# Fitting a helical minibinder to a bacterial phosphoesterase

This site on a bacterial phosphoesterase posed a problem of mixed chemistry. Aromatic and aliphatic side chains lay among histidines, carboxylates and arginines, so a binder had to cover greasy surface without stranding polar groups that needed water or a hydrogen-bonding partner.

The target sequence was: MKLGVLADSHDHLDRLRRAVEAVRAREVTALIHAGDFVSPFSIPLLGEAGTPVFGVCGNNDGERVGLKARFAEIGGQLWEHPLDVEIQGRRLLVLHEPFGLDGLVAAGTWSAIVYGHTHQVDYRLGSTVVLNPGEVCGWVTGRPTAAVLDLETGEAEILDLS

The starting binder, 84 residues long, was: SFEYLHSQVMQELLKARLDTPEKIRAFAEKAYEILKDVVTPEQFKDSAEQMVLAYFYYMKESDELVDEAKRAFDEYYEELKARQ

Computed backbone of the complex, before any changes:
Amino acid sequence: MKLGVLADSHDHLDRLRRAVEAVRAREVTALIHAGDFVSPFSIPLLGEAGTPVFGVCGNNDGERVGLKARFAEIGGQLWEHPLDVEIQGRRLLVLHEPFGLDGLVAAGTWSAIVYGHTHQVDYRLGSTVVLNPGEVCGWVTGRPTAAVLDLETGEAEILDLS
Amino acid sequence: SFEYLHSQVMQELLKARLDTPEKIRAFAEKAYEILKDVVTPEQFKDSAEQMVLAYFYYMKESDELVDEAKRAFDEYYEELKARQ
């Protein structure tokens, strides 16, 4: 099972479109967005992935009612707190701010933990995979990215959206 | 911080009613005034233009208005470069 993994898109429409097309080309079966969409305007674009879409709110996501409504329209789910789900026997945790991340990894409860917020790519292979896909927008680091995560192998591919 | 000022630009966008090239240009000027001390003209253009494009995508605005926005930001960006 391959997941498209995005974070910190911050209303950058063209790079979000590139991210969706890039992960779709990898035949992902679900799209995960770890937060900081900012406005509801770009949410319909996530629906163009043609997969289930899951998101968590980030620290800059103040338009909560609008964001939830747009997620519902694309048949997706938006959580205002960490998302904790099981997909084909693999447990996935999605959070925006990585509070307590070392303890969560040490607990050994999840196959993978996905987070955002820092805008920095972070990939650690282990019994619990840790993945930050970096920032879709590219404004903080100059490097716009998304990721594909294989939940069964723990392998991740970082996709350059430049 | 950039993220805070970017949120301020989004608030101006929501007030602006960008249905003519003149209003798009006026928004671009206001957005630059908000961001100018923390971004280069290049960073400004990319961030502010993309916010407008995201809004237009959501509103299902015509391709013509989208093209007008791109032209307005291109023109203003060239003017900003000429001031440097």

All structures and changes in binding described here were computed by a model that assessed predicted interfaces; none was measured.

The binder met the target with its first and third helices. Binder F2, H6 and S47 lay against target W139, while binder M10, L14, Y55 and Y58 surrounded target F41. Binder Q50 hydrogen-bonded to target H12 and D14, and binder Y57 to target E48. Each design was made from the baseline, the best sequence up to that point.

## 1. F to H at position 2

Binder F2, at the beginning of helix 1, rested against W139 in a target loop. Changing it to histidine was predicted to be helpful, and this design became the baseline. H2 made no lasting contact with the target, but neighboring E3 now lay against target H10. The benefit may therefore have come from a small adjustment of the helix end.

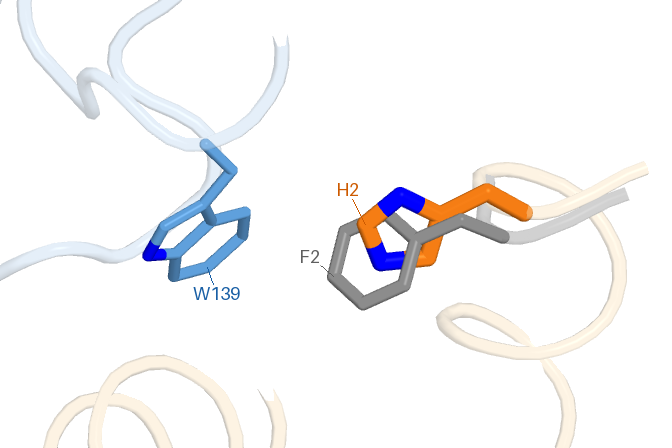
F to H at position 2 is shown beside target W139, with the old side chain gray, the new one orange and the target blue. The close-ups each come from a single predicted structure, whose polar contacts are dashed; the text goes by what most predictions agree on, which may be fewer bonds.

## 2. L to V at position 53 and A to Q at position 54

Both original residues sat in helix 3 and faced target L13. The double mutant was expected to be a much weaker binder and was discarded. It could not be placed reliably on the target. Valine favors helices less than leucine does, and glutamine brought a polar amide toward a hydrophobic side chain, so either could have been responsible.

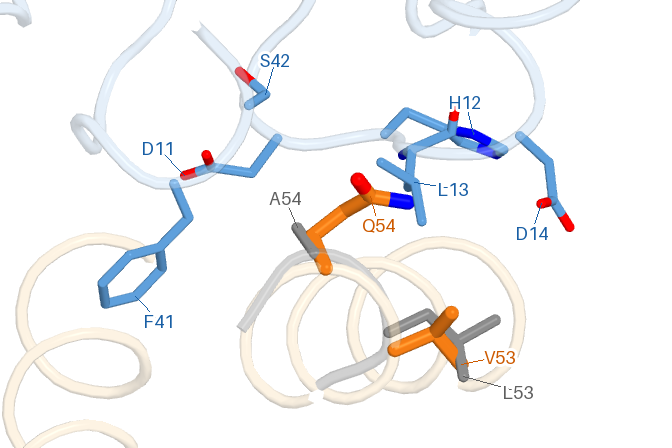
L to V at position 53 and A to Q at position 54 are overlaid on the earlier pose near target D11, L13 and F41.

## 3. E to R at position 3 and D to E at position 46

Binder E3 touched target H10 and hydrogen-bonded to N60 and H119, close to the like charge of target D36. Binder D46 hydrogen-bonded to target H12 and W139 and formed a salt bridge with R15. Predicted binding was far weaker after the two mutations, and the baseline stood. No dependable complex emerged. Although arginine might have relieved the repulsion from D36, lengthening both side chains may have disrupted hydrogen bonds that required particular distances.

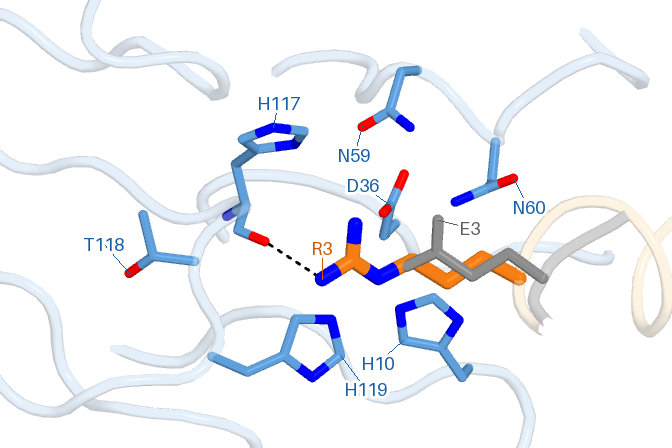
E to R at position 3 is shown among target H10, D36, N60 and H119.

## 4. H to F at position 6 and Y to E at position 58

Binder H6 leaned on target W139, while binder Y58, in helix 3, covered target F41, P44 and R70. Together the mutations were predicted to be very harmful and were dropped. The binder's placement became uncertain. Glutamate could in principle pair with R70, but it probably could not replace an aromatic ring against F41 and P44. The effect of F6 was not separable.

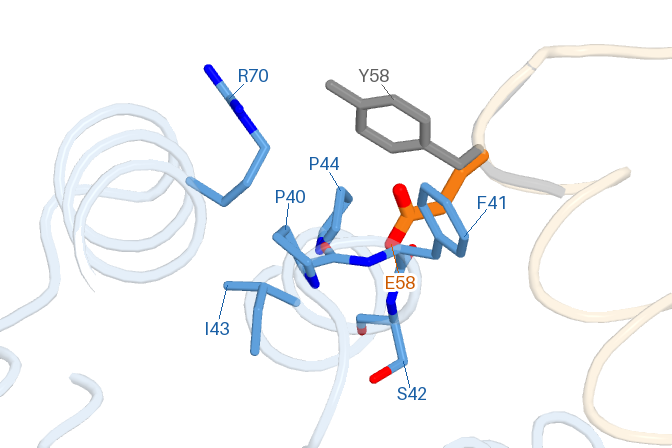
Y to E at position 58 is overlaid on the earlier pose beside target F41, P44 and R70.

## 5. Y to W at position 55

Binder Y55 met target F41 from helix 3. With tryptophan there, predicted binding was much weaker, so tyrosine stayed. The model found no convincing arrangement for the complex. Since both residues are aromatic, the likely difficulty was the size or shape of the fused indole ring.

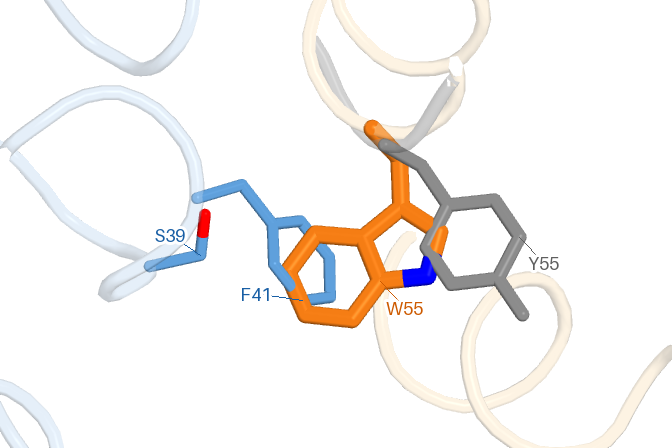
Y to W at position 55 is overlaid on the earlier pose near target S39 and F41.

## 6. Y to L at position 55

The same tyrosine beside target F41 was next changed to leucine. This design was expected to be a stronger binder and became the baseline. L55 kept the contact with F41, binder H2 settled against target W139, and binder Y58 gained a hydrogen bond to target R70. A smaller hydrophobic side chain apparently sufficed here and may have let other residues adjust.

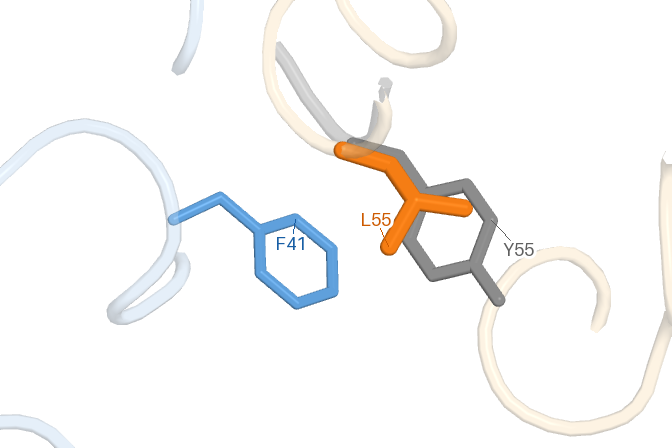
Y to L at position 55 is shown against target F41.

## 7. H to F at position 2 and A to L at position 54

Binder H2 now touched target W139, whereas the methyl group of binder A54 only grazed target D11, L13 and F41. The pair of mutations was predicted to be helpful, and both were carried forward. The restored F2 lay against W139, and L54 made fuller contact with target D11, L13, F41 and S42, although binder Y58 lost its hydrogen bond to R70. Leucine plausibly filled space that alanine had left empty, but it was not tested alone.

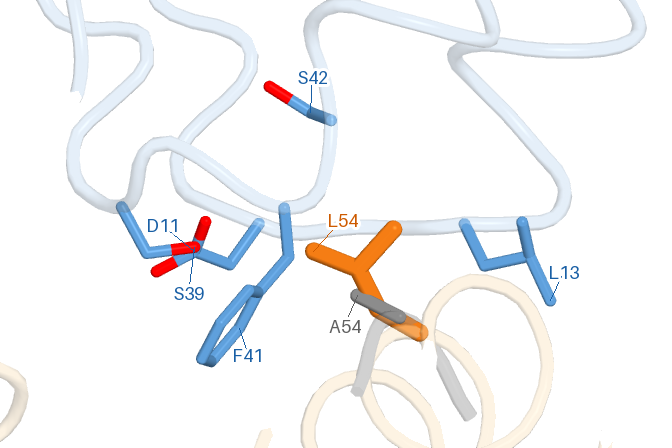
A to L at position 54 is shown among target D11, L13, F41 and S42.

## 8. L to Y at position 55 and F to M at position 56

Binder L55 contacted target F41, while its helix 3 neighbor F56 had no persistent partner on the target. Predicted binding was stronger with both mutations, making this the baseline. Y55 again met F41, and M56 remained out of steady contact. In helix 1, binder L13 now reached target F41 and binder L14 reached target E63, while binder D46 lost its interactions with target H12 and R15.

The contacts at the mutated positions did not explain the gain, though the helices may have settled differently. Leucine had earlier outperformed tyrosine at position 55, so either that preference depended on its surroundings or M56 outweighed it.

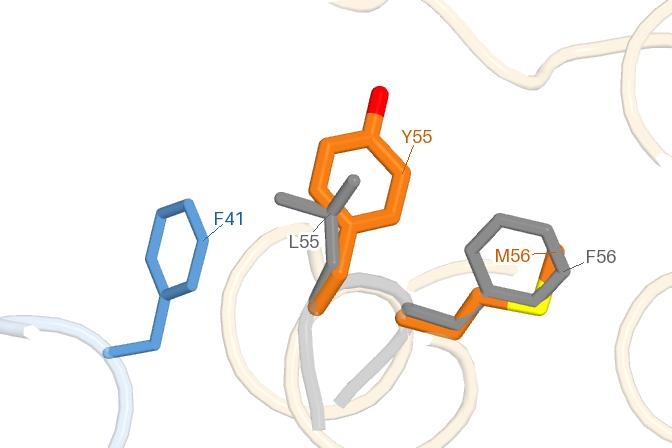
L to Y at position 55 and F to M at position 56 are shown with target F41.

## 9. L to F at position 14 and S to D at position 47

Binder L14 lay against target F41 and E63, and binder S47 sat beside target W139. The resulting design was expected to be a far weaker binder and was set aside. Its binding geometry was unresolved. Phenylalanine may have crowded the space near F41, and aspartate may have been costly to strip of water beside W139.

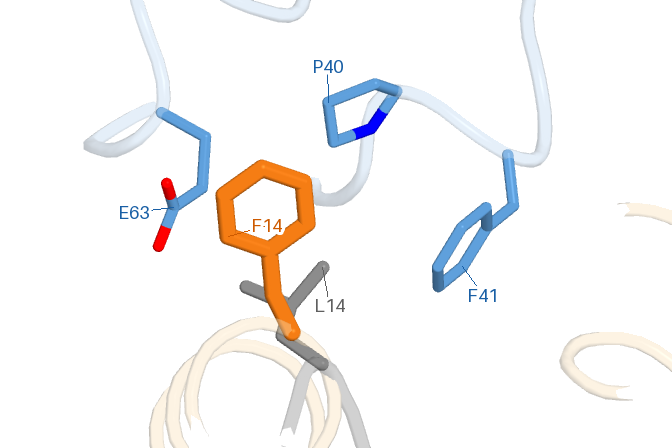
L to F at position 14 is shown near target P40, F41 and E63.

## 10. L to G at position 13 and M to S at position 51

Binder L13 touched target F41, while binder M51 only brushed target D11. Shortening both was predicted to be very harmful, and neither mutation was kept. No trustworthy structure of the complex resulted. Glycine removed a hydrophobic side chain and could have loosened helix 1, while serine may have deprived helix 3 of nonpolar support.

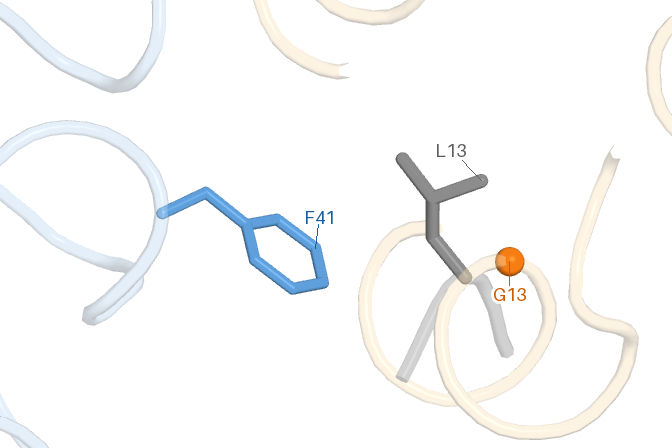
L to G at position 13 is overlaid on the earlier pose beside target F41.

## 11. L to S at position 14 and M to L at position 51

These mutations replaced the leucine that met target F41 and E63 and the methionine that skimmed target D11. Predicted binding was much weaker, leaving the baseline unchanged. New contacts could not be assigned with confidence. Serine was probably too small and polar to cover F41, although branched leucine might also have fitted poorly in place of flexible methionine.

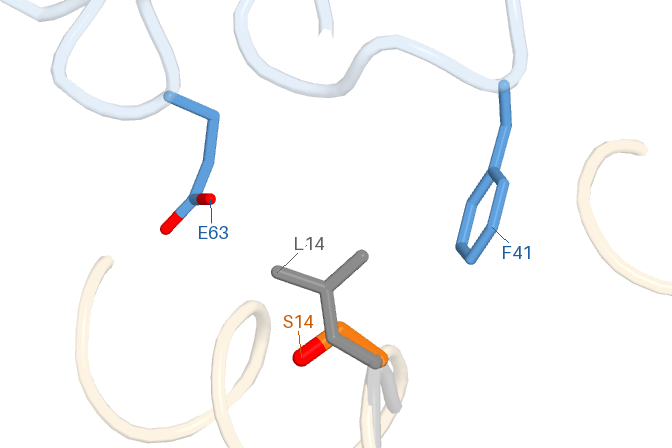
L to S at position 14 is overlaid on the earlier pose near target F41 and E63.

## 12. L to K at position 54

Binder L54 nestled among target D11, L13, F41 and S42. Lysine in its place was predicted to be highly harmful, and leucine was retained. The model could not settle on a bound arrangement. Despite the nearby carboxylate of D11, confining a charge beside target L13 and F41 probably cost more than a salt bridge could repay. The earlier design containing polar Q54 was consistent with this reading.

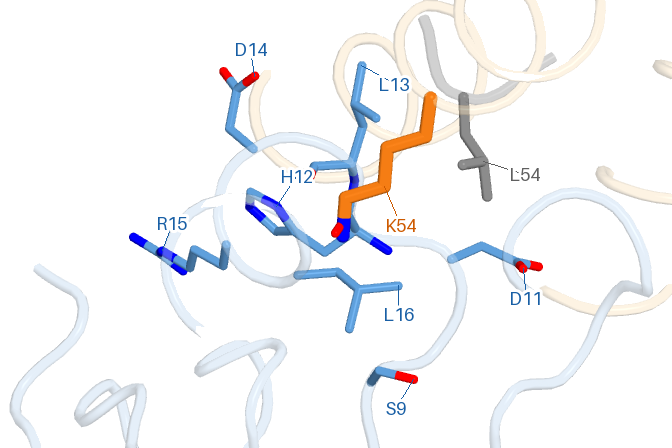
L to K at position 54 is overlaid on the earlier pose near target D11, H12, L13 and D14.

## 13. Y to V at position 58

Binder Y58 spanned target F41, P44 and R70. The valine design was expected to be a much weaker binder and was not adopted. Its position on the target was poorly defined. Hydrophobicity alone seemed insufficient, since valine lacks tyrosine's reach and flat face. Loss of the ring could also account for the earlier result involving E58.

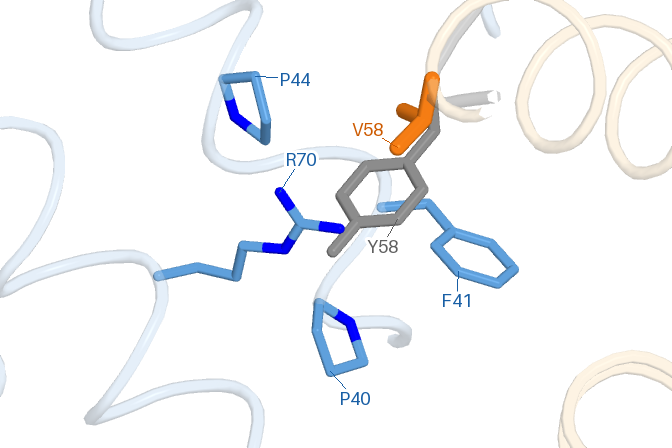
Y to V at position 58 is shown with target P40, F41, P44 and R70.

## 14. L to F at position 14

The binder leucine beside target F41 and E63 was again changed to phenylalanine, this time with S47 intact. Predicted binding was far weaker, and the baseline held. Once more there was no reliable complex. This mutation was thus damaging without D47, whose own effect remained unknown. Together with the serine design, it suggested a position suited to a medium-sized aliphatic side chain.

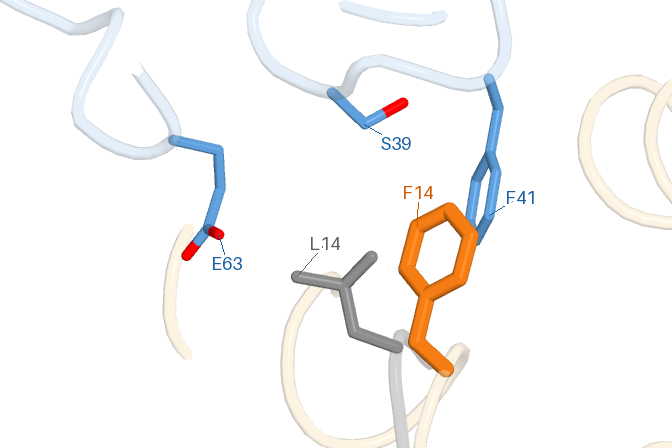
L to F at position 14 is overlaid on the earlier pose near target S39, F41 and E63.

## 15. L to F at position 13 and L to R at position 53

Binder L13 rested on target F41, and binder L53 made only glancing contact with target L13. The combination was predicted to be very harmful and was rejected. F13 had no stable target contact, while R53 formed a salt bridge with target D14 but approached the positive charge of target R17.

The binder shifted, bringing its E3 against target H119 and V140 and its S7 against target V38. Meanwhile binder M10 left target S39, and binder Q11 and L14 lost their interactions with target E63. The new contacts apparently did not compensate, though neither mutation could be blamed alone.

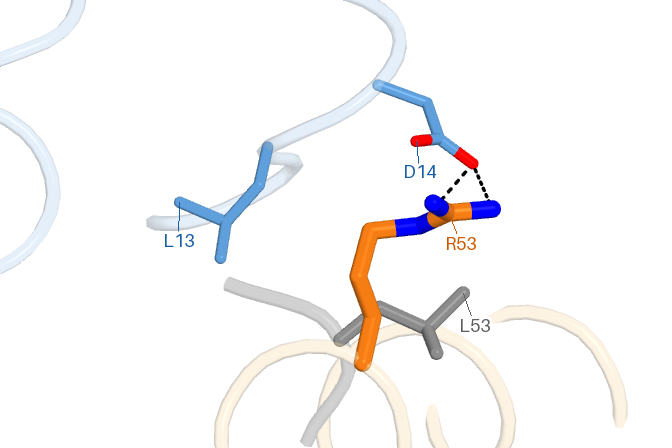
L to R at position 53 is shown beside target L13 and D14.

## 16. L to V at position 13

Here binder L13, which touched target F41, was mutated alone. The design was expected to be a weaker binder, though by less than the other rejected designs, and leucine stayed. V13 made no regular target contact. Binder Q11 lost its hydrogen bond to target E63, while binder D46 regained one to target H12. Valine was probably too short to reach F41, and the larger F13 had also missed it, suggesting that shape mattered too.

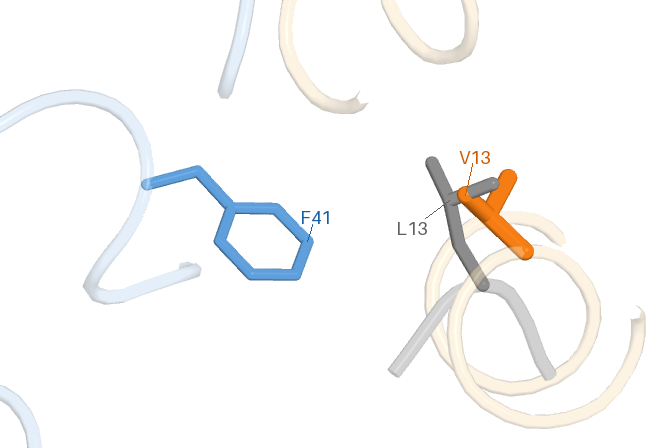
L to V at position 13 is shown with target F41.

## 17. L to Y at position 53

Binder L53 lay at the limit of contact with target L13. With tyrosine substituted, predicted binding was much weaker, and the baseline was kept. No credible bound structure emerged, and leucine's slight contact did not explain so large a loss. A bulky ring may have fitted poorly against the target helix.

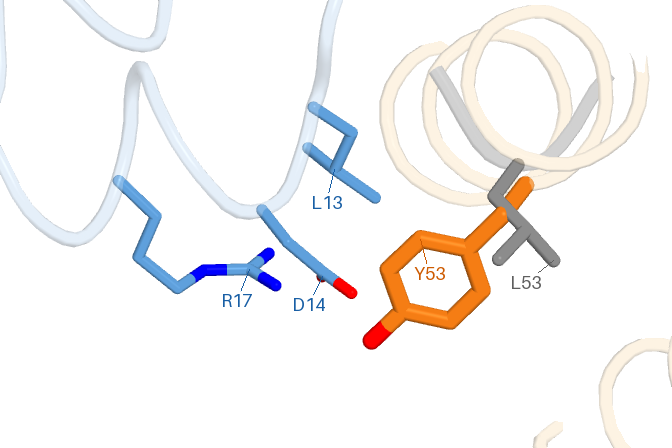
L to Y at position 53 is overlaid on the earlier pose near target L13, D14 and R17.

## The final design and the target's preferences

The best sequence was that of design 8: SFEYLHSQVMQELLKARLDTPEKIRAFAEKAYEILKDVVTPEQFKDSAEQMVLLYMYYMKESDELVDEAKRAFDEYYEELKARQ

It was expected to be a far stronger binder than the starting sequence, and its interface was modelled with confidence. Because positions 2 and 55 had reverted, only two mutations remained: A to L at position 54 and F to M at position 56.

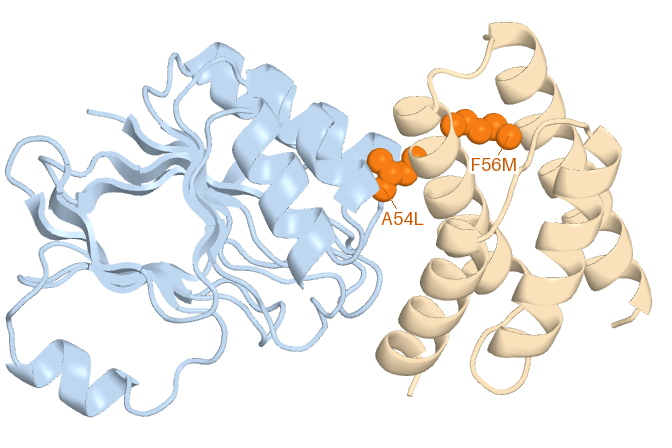
The final complex is shown with the target pale blue, the binder pale orange and the side chains that differ from the start as orange spheres.

The predictions favored a closely fitted hydrophobic surround for target F41, with leucines at binder positions 13, 14 and 54, tyrosine at 58, and tyrosine or leucine at 55. Binder F2, H6 and S47 covered target W139, with histidine also accepted at position 2. Hydrogen bonds from binder E3 to target H119, Q11 to E63, Q50 to H12 and D14, and Y57 to E48 accompanied these contacts, although none was tested in isolation.

The predictions disfavored lysine at binder position 54, valine at 13 or 58, and larger aromatic side chains at 14, 53 or 55. Designs that introduced a charge near an opposite one on the target also fared poorly. The favored binder filled the space beside target L13 and F41 with nonpolar side chains of matching size and shape.